A site that mixes exposed hydrophobic side chains with charged ones poses a chemical problem: a binder must cover the greasy surface without stranding nearby charges away from water or a partner. Here the target is a bacterial YdhG-like domain-containing protein, whose site combines an arginine-rich helix with aromatic residues on neighbouring strands and loops.

Target sequence: MSKSQNPSKSDQTTEGFTDAERAAMRERARELKATRRGSRMDKTDGESTVLKKIAEMQEPDRSMAERLHAIIKASAPTLSPKTWYGMPAYANQEGKVVCFFQAAQKFGTRYATLGFTDAAKLDEEAMWPVAFALKELGPVEESRISALVKRAASTV

Starting minibinder, 84 residues: MSFKEEFLKIVLENGEEILEKYGDKAEDLVKVALEILEEYLDISKKYSVLSKISSKPFFSSAENREDLKKLLLEVVEAVDELEN

Backbone model:
Amino acid sequence: MSKSQNPSKSDQTTEGFTDAERAAMRERARELKATRRGSRMDKTDGESTVLKKIAEMQEPDRSMAERLHAIIKASAPTLSPKTWYGMPAYANQEGKVVCFFQAAQKFGTRYATLGFTDAAKLDEEAMWPVAFALKELGPVEESRISALVKRAASTV
Amino acid sequence: MSFKEEFLKIVLENGEEILEKYGDKAEDLVKVALEILEEYLDISKKYSVLSKISSKPFFSSAENREDLKKLLLEVVEAVDELEN
């Protein structure tokens, strides 16, 4: 068994999990422990946790996450904010994440991502979106996202 | 399916070490860790998010067994550290 880890060595390695990935799994463990306390469906607790995570982001991720949070609250008020692997996420009444935002900087990606899970009601004929790369949000993008989130959260 | 089987093999191969460190909690900690790891990999593959591990050809192979062991033990420790 080897325990030797060097944080500066493991940031870019492709042979193991990055520090960000390990941190995301620790966050998930914390989230699951909080669920056992029965506070997972408390919209106020979940929202404040999400806003704290958003406040920790750097630009442009922070501004995009703030806008998305506002859009999702307005467009799909039945979704409850929560963290999911430390990411802002929005869950249905069953507690299943419907959509989520991954910051680019925290995870070392070229772009942020808005994702829609299997719980999102976006089915449309033969093809529908499951994720978008985001570099910025203008009025056109915000309008499209509002419409998608309304559909994703629908019970139709 | 083969991913869960690989983790189960690692749990069995390291069972005495896990039981010695975590005692009565070992089974529950391992179950939670496996759920997190399976969910993480599923999200990574489906949505190309969280990590770029889904792009590695080696992760589903036995050549990555040591990395999987390290990951399992780290997640088990993280879950245990959050117990009261």
């Amino acid at each position: 068994m080897s325990k030797s880890q060097n944080p500066s060595k493991s940031d870019q390695t492709t042979e193991g999990f990055t520090d960000a990935e390990r941190a995301a799994m620790r966050e998930r463990a914390r989230e699951l422990k909080a669920t056992r306390r029965g506070s997972r469906m408390d919209k106020t607790d979940g929202e404040s946790t999400v806003l704290k995570k958003i406040a920790e982001m750097q630009e442009p991720d922070r501004s995009m996450a703030e806008r998305l949070h506002a859009i999702i609250k307005a467009s799909a008020p039945t979704l409850s904010p929560k963290t999911w692997y430390g990411m802002p996420a929005y869950a249905n009444q069953e507690g299943k994440v419907v959509c989520f935002f991954q910051a680019a900087q925290k995870f070392g990606t070229r772009y942020a991502t808005l994702g829609f899970t299997d719980a999102a009601k976006l089915d449309e004929e033969a093809m529908w979106p499951v994720a978008f790369a985001l570099k910025e949000l203008g009025p056109v993008e915000e309008s499209r996202i509002s419409a998608l989130v309304k559909r994703a959260a629908s019970t139709v | 399916m083969s991913f869960k089987e690989e983790f189960l093999k690692i749990v069995l191969e390291n069972g005495e070490e896990i039981l010695e460190k975590y005692g009565d909690k070992a089974e529950d900690l391992v179950k939670v860790a496996l759920e997190i790891l399976e969910e993480y990999l599923d999200i990574s593959k489906k949505y190309s998010v969280l990590s770029k591990i889904s792009s590695k050809p080696f992760f589903s192979s036995a050549e990555n067994r040591e990395d999987l062991k390290k990951l399992l033990l780290e997640v088990v420790e993280a879950v245990d550290e959050l117990e009261n």

All structures and binding effects here are computed estimates that await experimental confirmation. Each design is compared with its parent, the best design up to that point.

Q: If we introduce K46→Y, should we expect the binder to improve?

A: No, expect no meaningful change. K46, on binder helix 2, forms a salt bridge with target D118. Tyrosine only grazes target D118 and V130, and the binder shifts position. Losing the bridge has no evident net cost in this setting, and the starting design remains the parent.

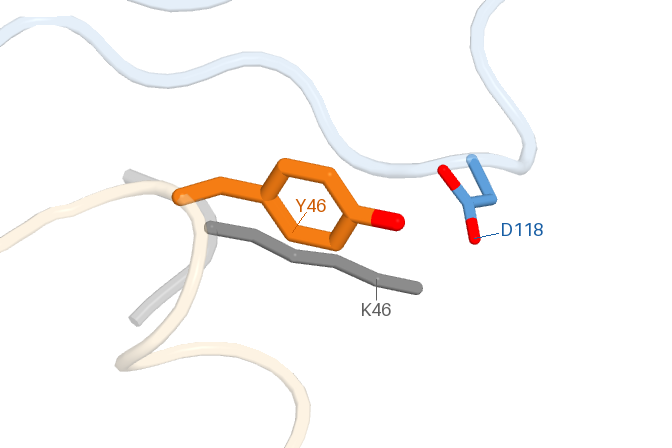
K46→Y, with the old side chain in gray, the new one in orange and target D118 in blue. In every panel, a dashed line is a polar contact in that particular model; only those that persist from model to model count as bonds in the text.

Q: Is predicted binding gained or reduced with E17→H?

A: Neither; it is essentially unchanged. Position 17 lies on binder helix 1, where neither glutamate nor histidine keeps up a contact with the target, which probably explains the indifference. The mutation is not kept.

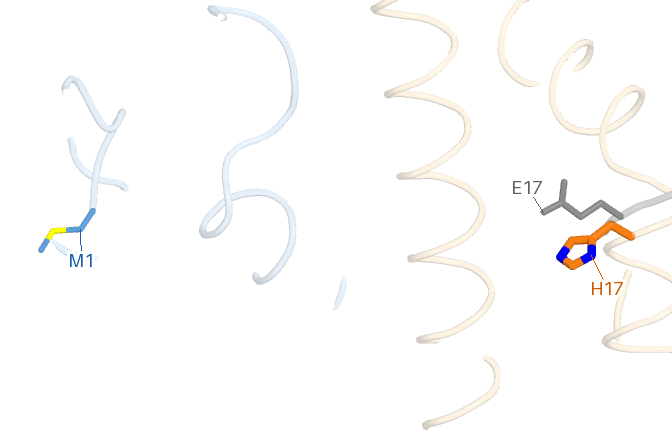
Binder mutation E17→H, shown with target M1.

Q: Does L82→V bring about stronger binding than the parent's?

A: Yes, stronger binding is predicted. On binder helix 3, both residues rest against target A29, R30 and K33 and make a backbone hydrogen bond to K33. Binder V79 loses its contact with target A29. The smaller side chain may fit more comfortably against the target helix, though the contacts do not explain the gain. V82 is carried forward.

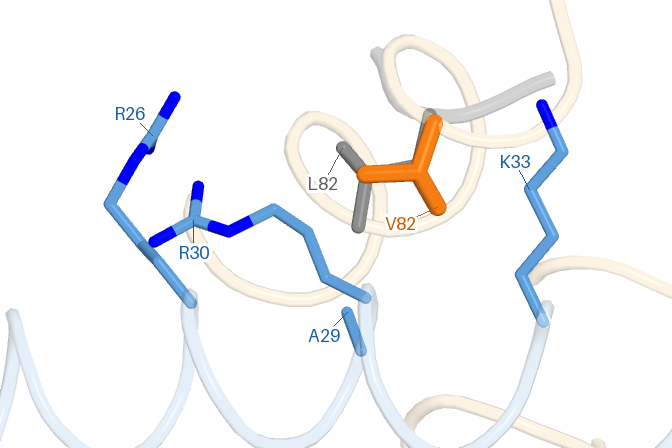
L82→V beside target R26, A29, R30 and K33.

Q: Does binding survive Y40→F and K52→N intact?

A: Yes, and it is predicted to improve. On binder helix 2, F40 gives up tyrosine's hydrogen bond to target E21, still lies against E21, M25 and Y85, and adds contact with F17. In the binder loop, N52 loses lysine's backbone hydrogen bond to target E21 and only brushes D11 and E21. Binder K56 now forms a salt bridge with E21, perhaps compensating. Neither mutation can be credited alone, and both enter the new parent.

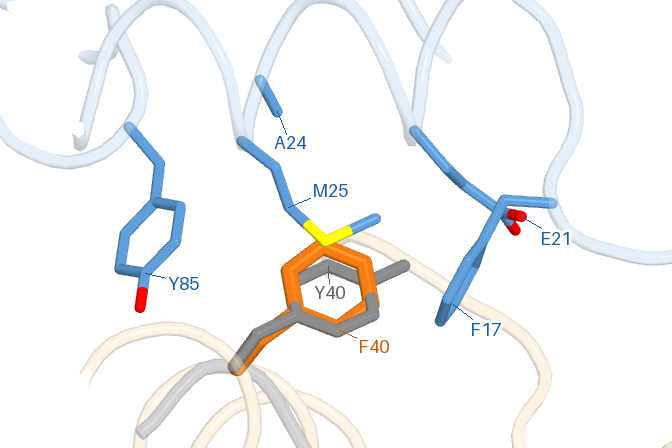
Y40→F among target F17, E21, A24, M25 and Y85.

Q: Is the interaction likely to be reinforced by K46→Y together with I53→M?

A: No, it is likely to be severely undermined. M53, in the binder loop, meets target F17 more fully than isoleucine does. However, Y46 loses the salt bridge to target D118, and binder Y47 comes away from target F116, T117 and V130. Since K46→Y is tolerated in the starting design, the damage may reflect the changed parent, I53→M or their combination. Both mutations are dropped.

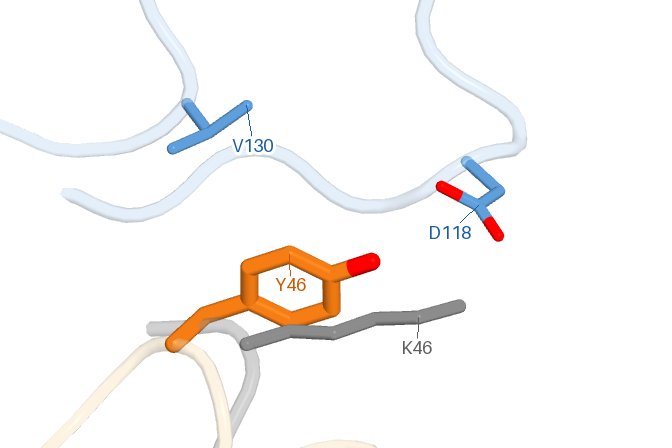
K46→Y near target D118 and V130.

Q: Would F58→R with E81→D leave the design binding any differently from the parent?

A: No, essentially no differently, by prediction. F58 in the binder loop only skims target E15 and F17, and arginine finds no lasting partner. On binder helix 3, the shorter D81 preserves glutamate's salt bridge to target R26. Little changes at the interface, and the parent stands.

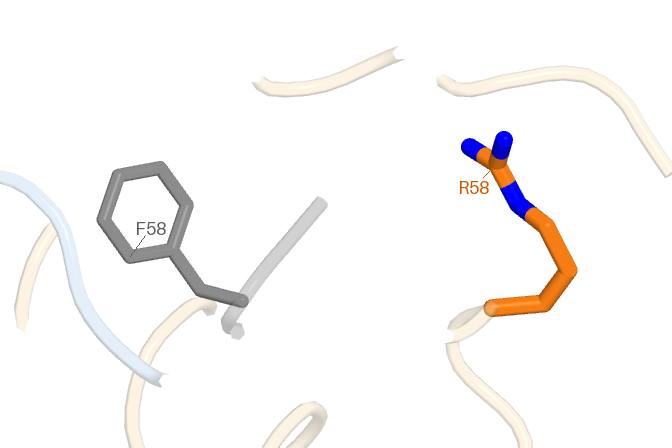
F58→R, with the old binder overlaid on the new pose and no target residue near enough to draw.

Q: Should we expect the binder to improve with F58→M?

A: No, expect a decline. Methionine settles against target G16 in place of phenylalanine's light contacts with E15 and F17, while binder L50 loses touch with target Y85. The new contact may come at the price of disturbing the rest of the loop. F58 stays.

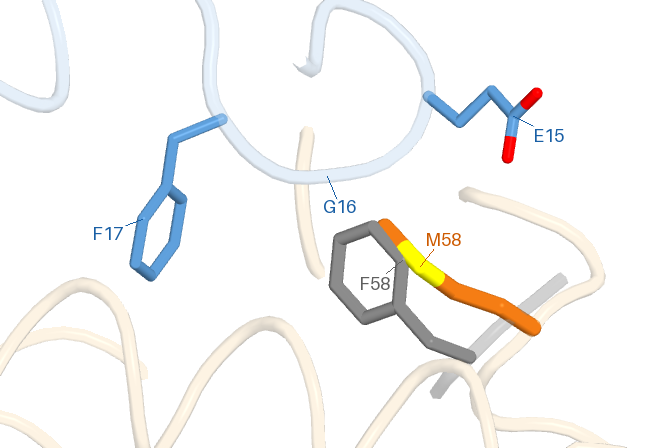
F58→M beside target E15, G16 and F17.

Q: Is binding gained or reduced with I36→R and I53→L?

A: Greatly reduced, according to the prediction. In the parent, I36 on helix 2 nestles among target M25, R28, A29 and L32, whereas loop residue I53 hardly reaches target F17. The variant cannot be placed reliably, so its contacts are unknown. Forcing a positive charge into a hydrophobic spot beside target R28 is a plausible cause, but is not tested alone. Neither mutation is kept.

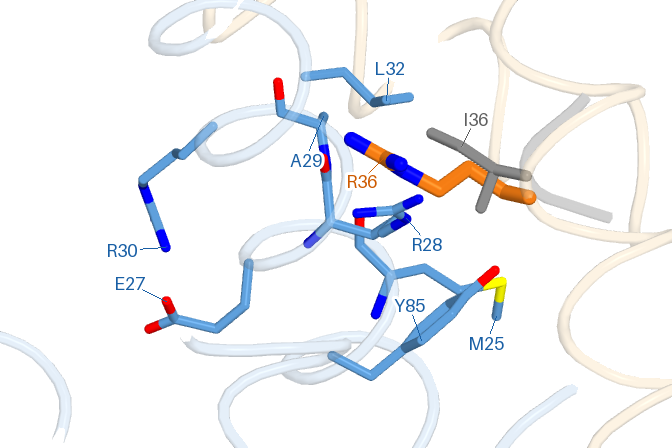
I36→R, overlaid on the parent's pose, with target M25, E27, R28, A29, R30, L32 and Y85.

Q: Does K46→F give stronger binding than the parent has?

A: No, modelled binding weakens sharply. Phenylalanine forfeits the salt bridge to target D118 and makes no stable contact of its own. Binder L50 gains contact with target Q102, but binder Y47 again loses target F116, T117 and V130. In this parent, unlike the starting design, the lysine seems important, perhaps for keeping its neighbour seated. It is retained.

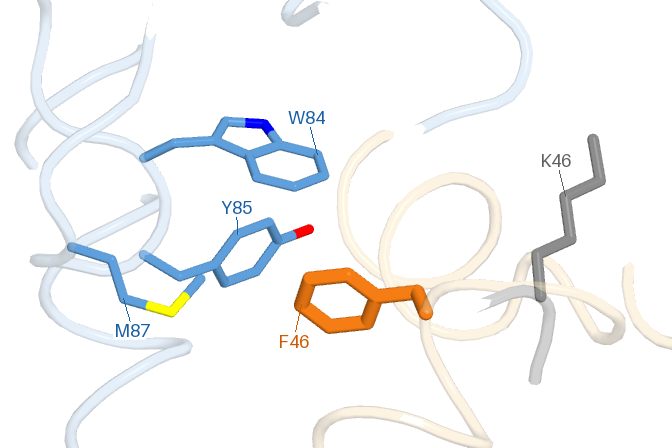
K46→F, with the old binder overlaid on the new pose, and target W84, Y85 and M87.

Q: Does binding come through E74→R intact?

A: No, it is predicted to weaken. E74, on binder helix 3, has no persistent target contact in this parent, but arginine brings a positive charge close to target R22, suggesting repulsion. Target E21 also trades its salt bridge with binder K56 for a backbone hydrogen bond with binder N52. The mutation is dropped.

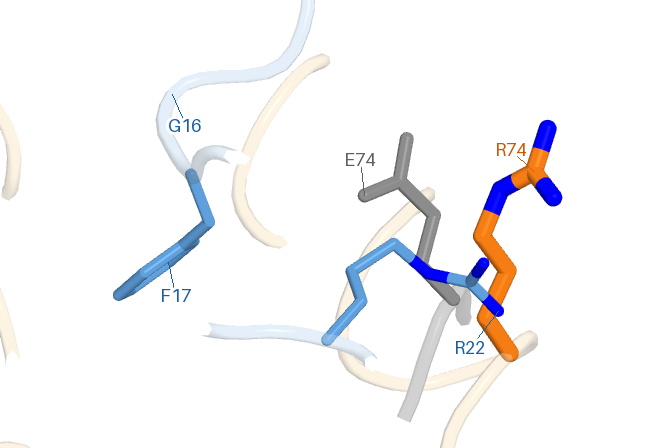
E74→R near target G16, F17 and R22.

Q: Is Y47→D likely to reinforce the interaction?

A: No, it is likely to undermine it badly. Y47, on binder helix 2, covers a largely hydrophobic patch of target F100, F116, T117 and V130. Aspartate, short and charged, holds none of it. Binder L50 also loses target Y85 and Q102, and binder S51 no longer rests on target E21, so the ring probably anchors the adjoining loop too. Y47 stays.

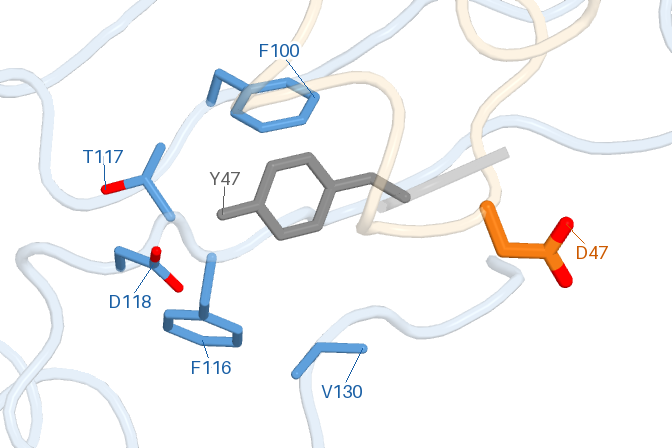
Y47→D with target F100, F116, T117, D118 and V130.

Q: Would E39→F with N52→Y change how well the design binds?

A: Yes, it is expected to bind far more weakly. E39, on binder helix 2, forms a salt bridge with target R28, lies along W84 and Y85, and hydrogen-bonds to Y85. Binder N52 makes only glancing contacts. No dependable bound arrangement emerges for the variant. Phenylalanine can supply neither polar interaction, making it a suspect, although Y52 may contribute. Both are discarded.

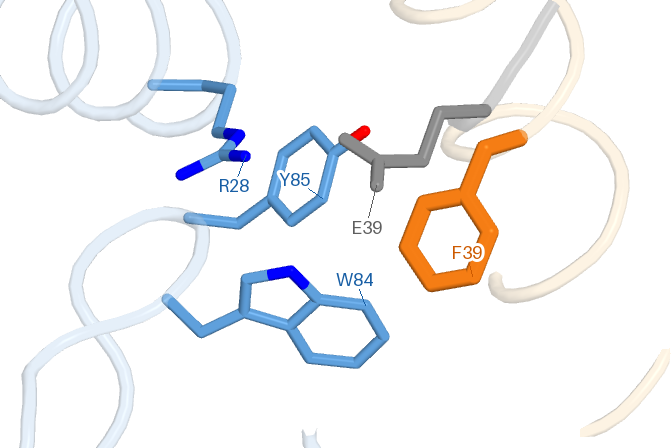
E39→F beside target R28, W84 and Y85.

Q: If we introduce L50→V, should we expect an improvement?

A: No, expect a decline. L50 reaches from the binder loop to target Y85, M87 and F107, with a backbone hydrogen bond to Q102. Valine has only a backbone hydrogen bond to target Y111. The binder moves, and its Y47 and V49 lose contacts too. Valine is probably too short for this hydrophobic cluster, and leucine is kept.

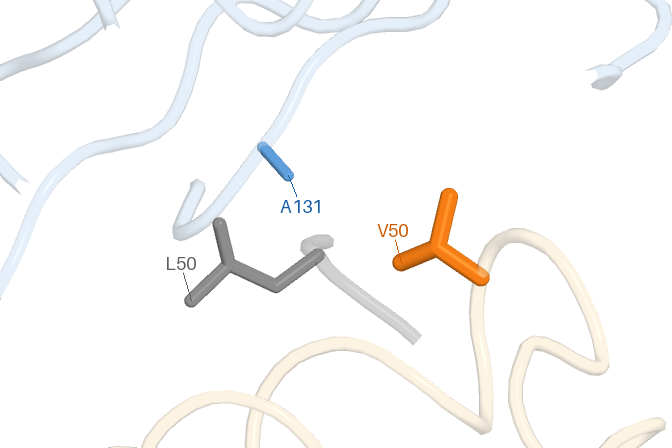
L50→V, with the old binder overlaid on the new pose, and target A131.

Q: Is binding gained or reduced with E74→K?

A: Reduced, in the prediction. Neither side chain holds a steady contact with the target, and binder L37 even gains one with target M25, so the contacts offer no explanation. Since arginine also fares poorly here, positive charge may be unwelcome near the target's basic helix. E74 remains.

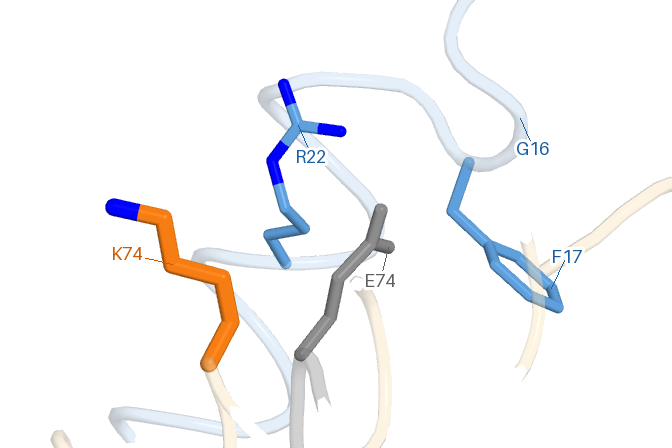
E74→K near target G16, F17 and R22.

Q: Does V49→G bring about stronger binding than the parent's?

A: No, computed binding weakens. V49, in the binder loop, sits against target F100, Q102 and T113, while glycine merely brushes Q102, F107 and T109. Binder Y47 and L50 also lose contacts. Removing the side chain probably both uncovers hydrophobic surface and loosens the loop. Valine stays.

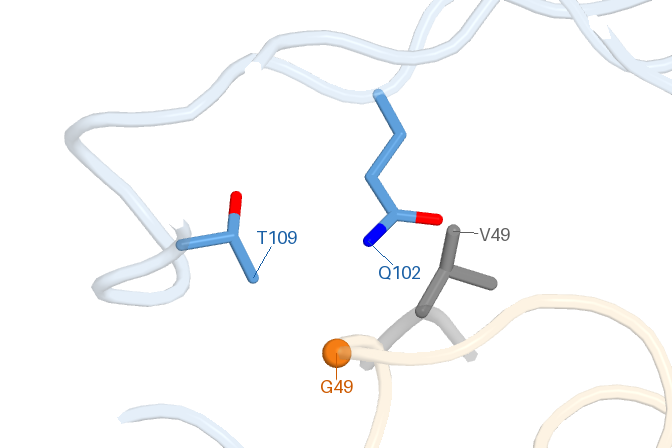
V49→G, with the old binder overlaid on the new pose, and target Q102 and T109.

Q: Does binding survive A78→I intact?

A: Yes, and it is expected to improve. On binder helix 3, alanine reaches only target R26, whereas isoleucine spans R22, M25 and R26. It likely fills space against the methionine and the nonpolar stems of the arginines. Binder L71 and E74 also gain contacts with target G16 and F17, respectively. This design becomes the parent.

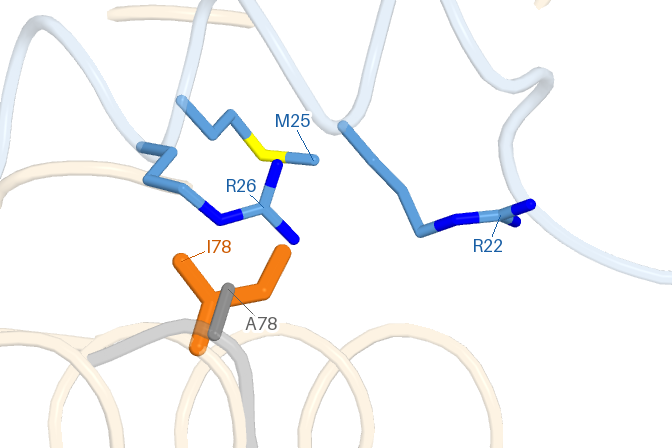
A78→I beside target R22, M25 and R26.

Q: Is the interaction likely to be reinforced by I53→Y?

A: No, it is likely left as is. In this parent, loop residue I53 leans on target F17, while tyrosine has no consistent contact. The loss seems affordable, perhaps because other binder residues also cover F17. The parent is unchanged.

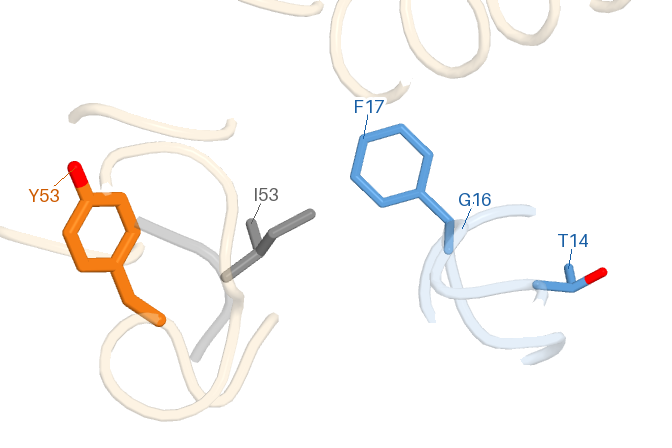
I53→Y with target T14, G16 and F17.

Q: Would F58→Y with V82→Q leave the design binding any differently?

A: Yes, far more weakly, as modelled. In the binder loop, F58 has no steady partner and Y58 just grazes target E15. On helix 3, Q82 touches target K33 but loses valine's backbone hydrogen bond to it and its contacts with A29 and R30. The binder shifts, rearranging contacts along that helix. A polar residue at 82 may unseat it, but the two effects cannot be separated. Neither mutation is kept.

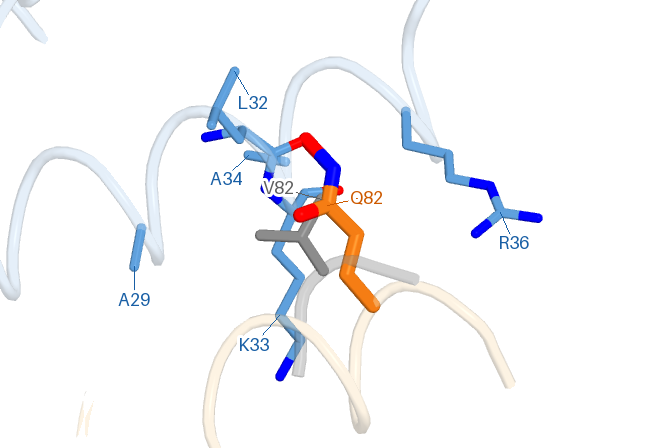
V82→Q, with the old binder overlaid on the new pose, and target A29, L32, K33, A34 and R36.

Q: If we introduce F40→Y, should we expect the binder to improve?

A: No, expect no meaningful change. Either ring on binder helix 2 contacts target F17, M25 and Y85, though tyrosine here loses touch with E21. The hydroxyl appears to matter little, hinting that the earlier paired gain owes something to K52→N, although the parent differs. F40 stays.

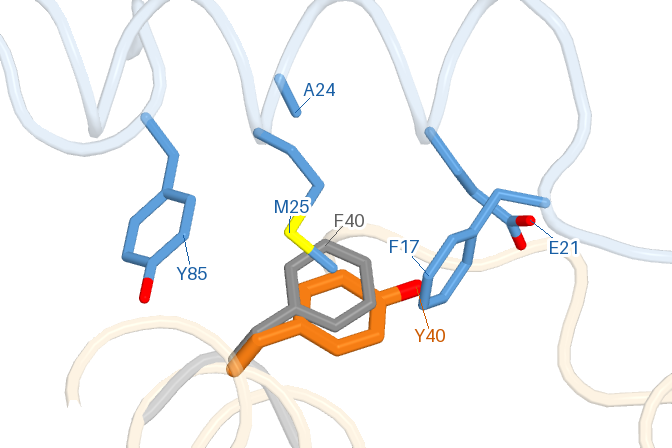
F40→Y among target F17, E21, A24, M25 and Y85.

The best design overall carries Y40→F, K52→N, A78→I and L82→V. It is predicted to bind far better than the start, with a confidently modelled interface.

Final sequence: MSFKEEFLKIVLENGEEILEKYGDKAEDLVKVALEILEEFLDISKKYSVLSNISSKPFFSSAENREDLKKLLLEVVEIVDEVEN

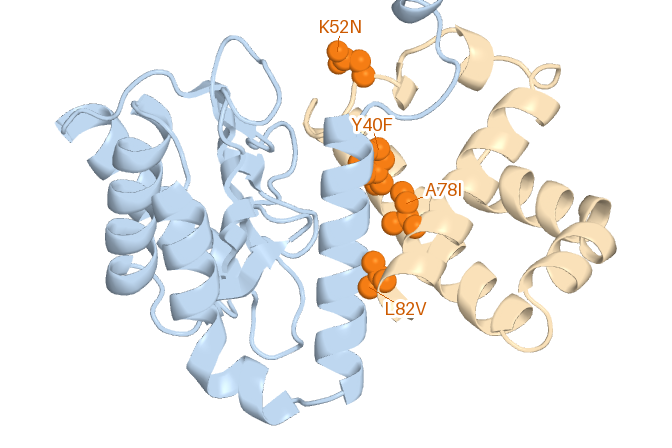
The final complex, with the target in pale blue, the binder in pale orange and the side chains that differ from the start as orange spheres.

The predictions favor a binder that covers the target's aromatic strands and loops with a ring at 47, valine at 49 and the full reach of leucine at 50. Along helix 2, they accept either phenylalanine or tyrosine at 40 and, in the improved background, prefer K46 paired with target D118. Hydrophobic I36 and acidic E39, which pairs with target R28, also appear important, though that evidence comes from paired mutations.

On binder helix 3, the predictions favor isoleucine at 78 and compact valine at 82 against the target helix, with acidic residues at 74, 81 and 83 facing target R22, R26 and R36 in the best design. Binder positions 17 and 53 each tolerate the single mutation tried. The changes to avoid are positive charge at 74, shrinking the side chains at 47, 49 or 50, an aromatic replacement for K46 and, more tentatively, charged or polar residues at 36 and 82 or loss of the acid at 39.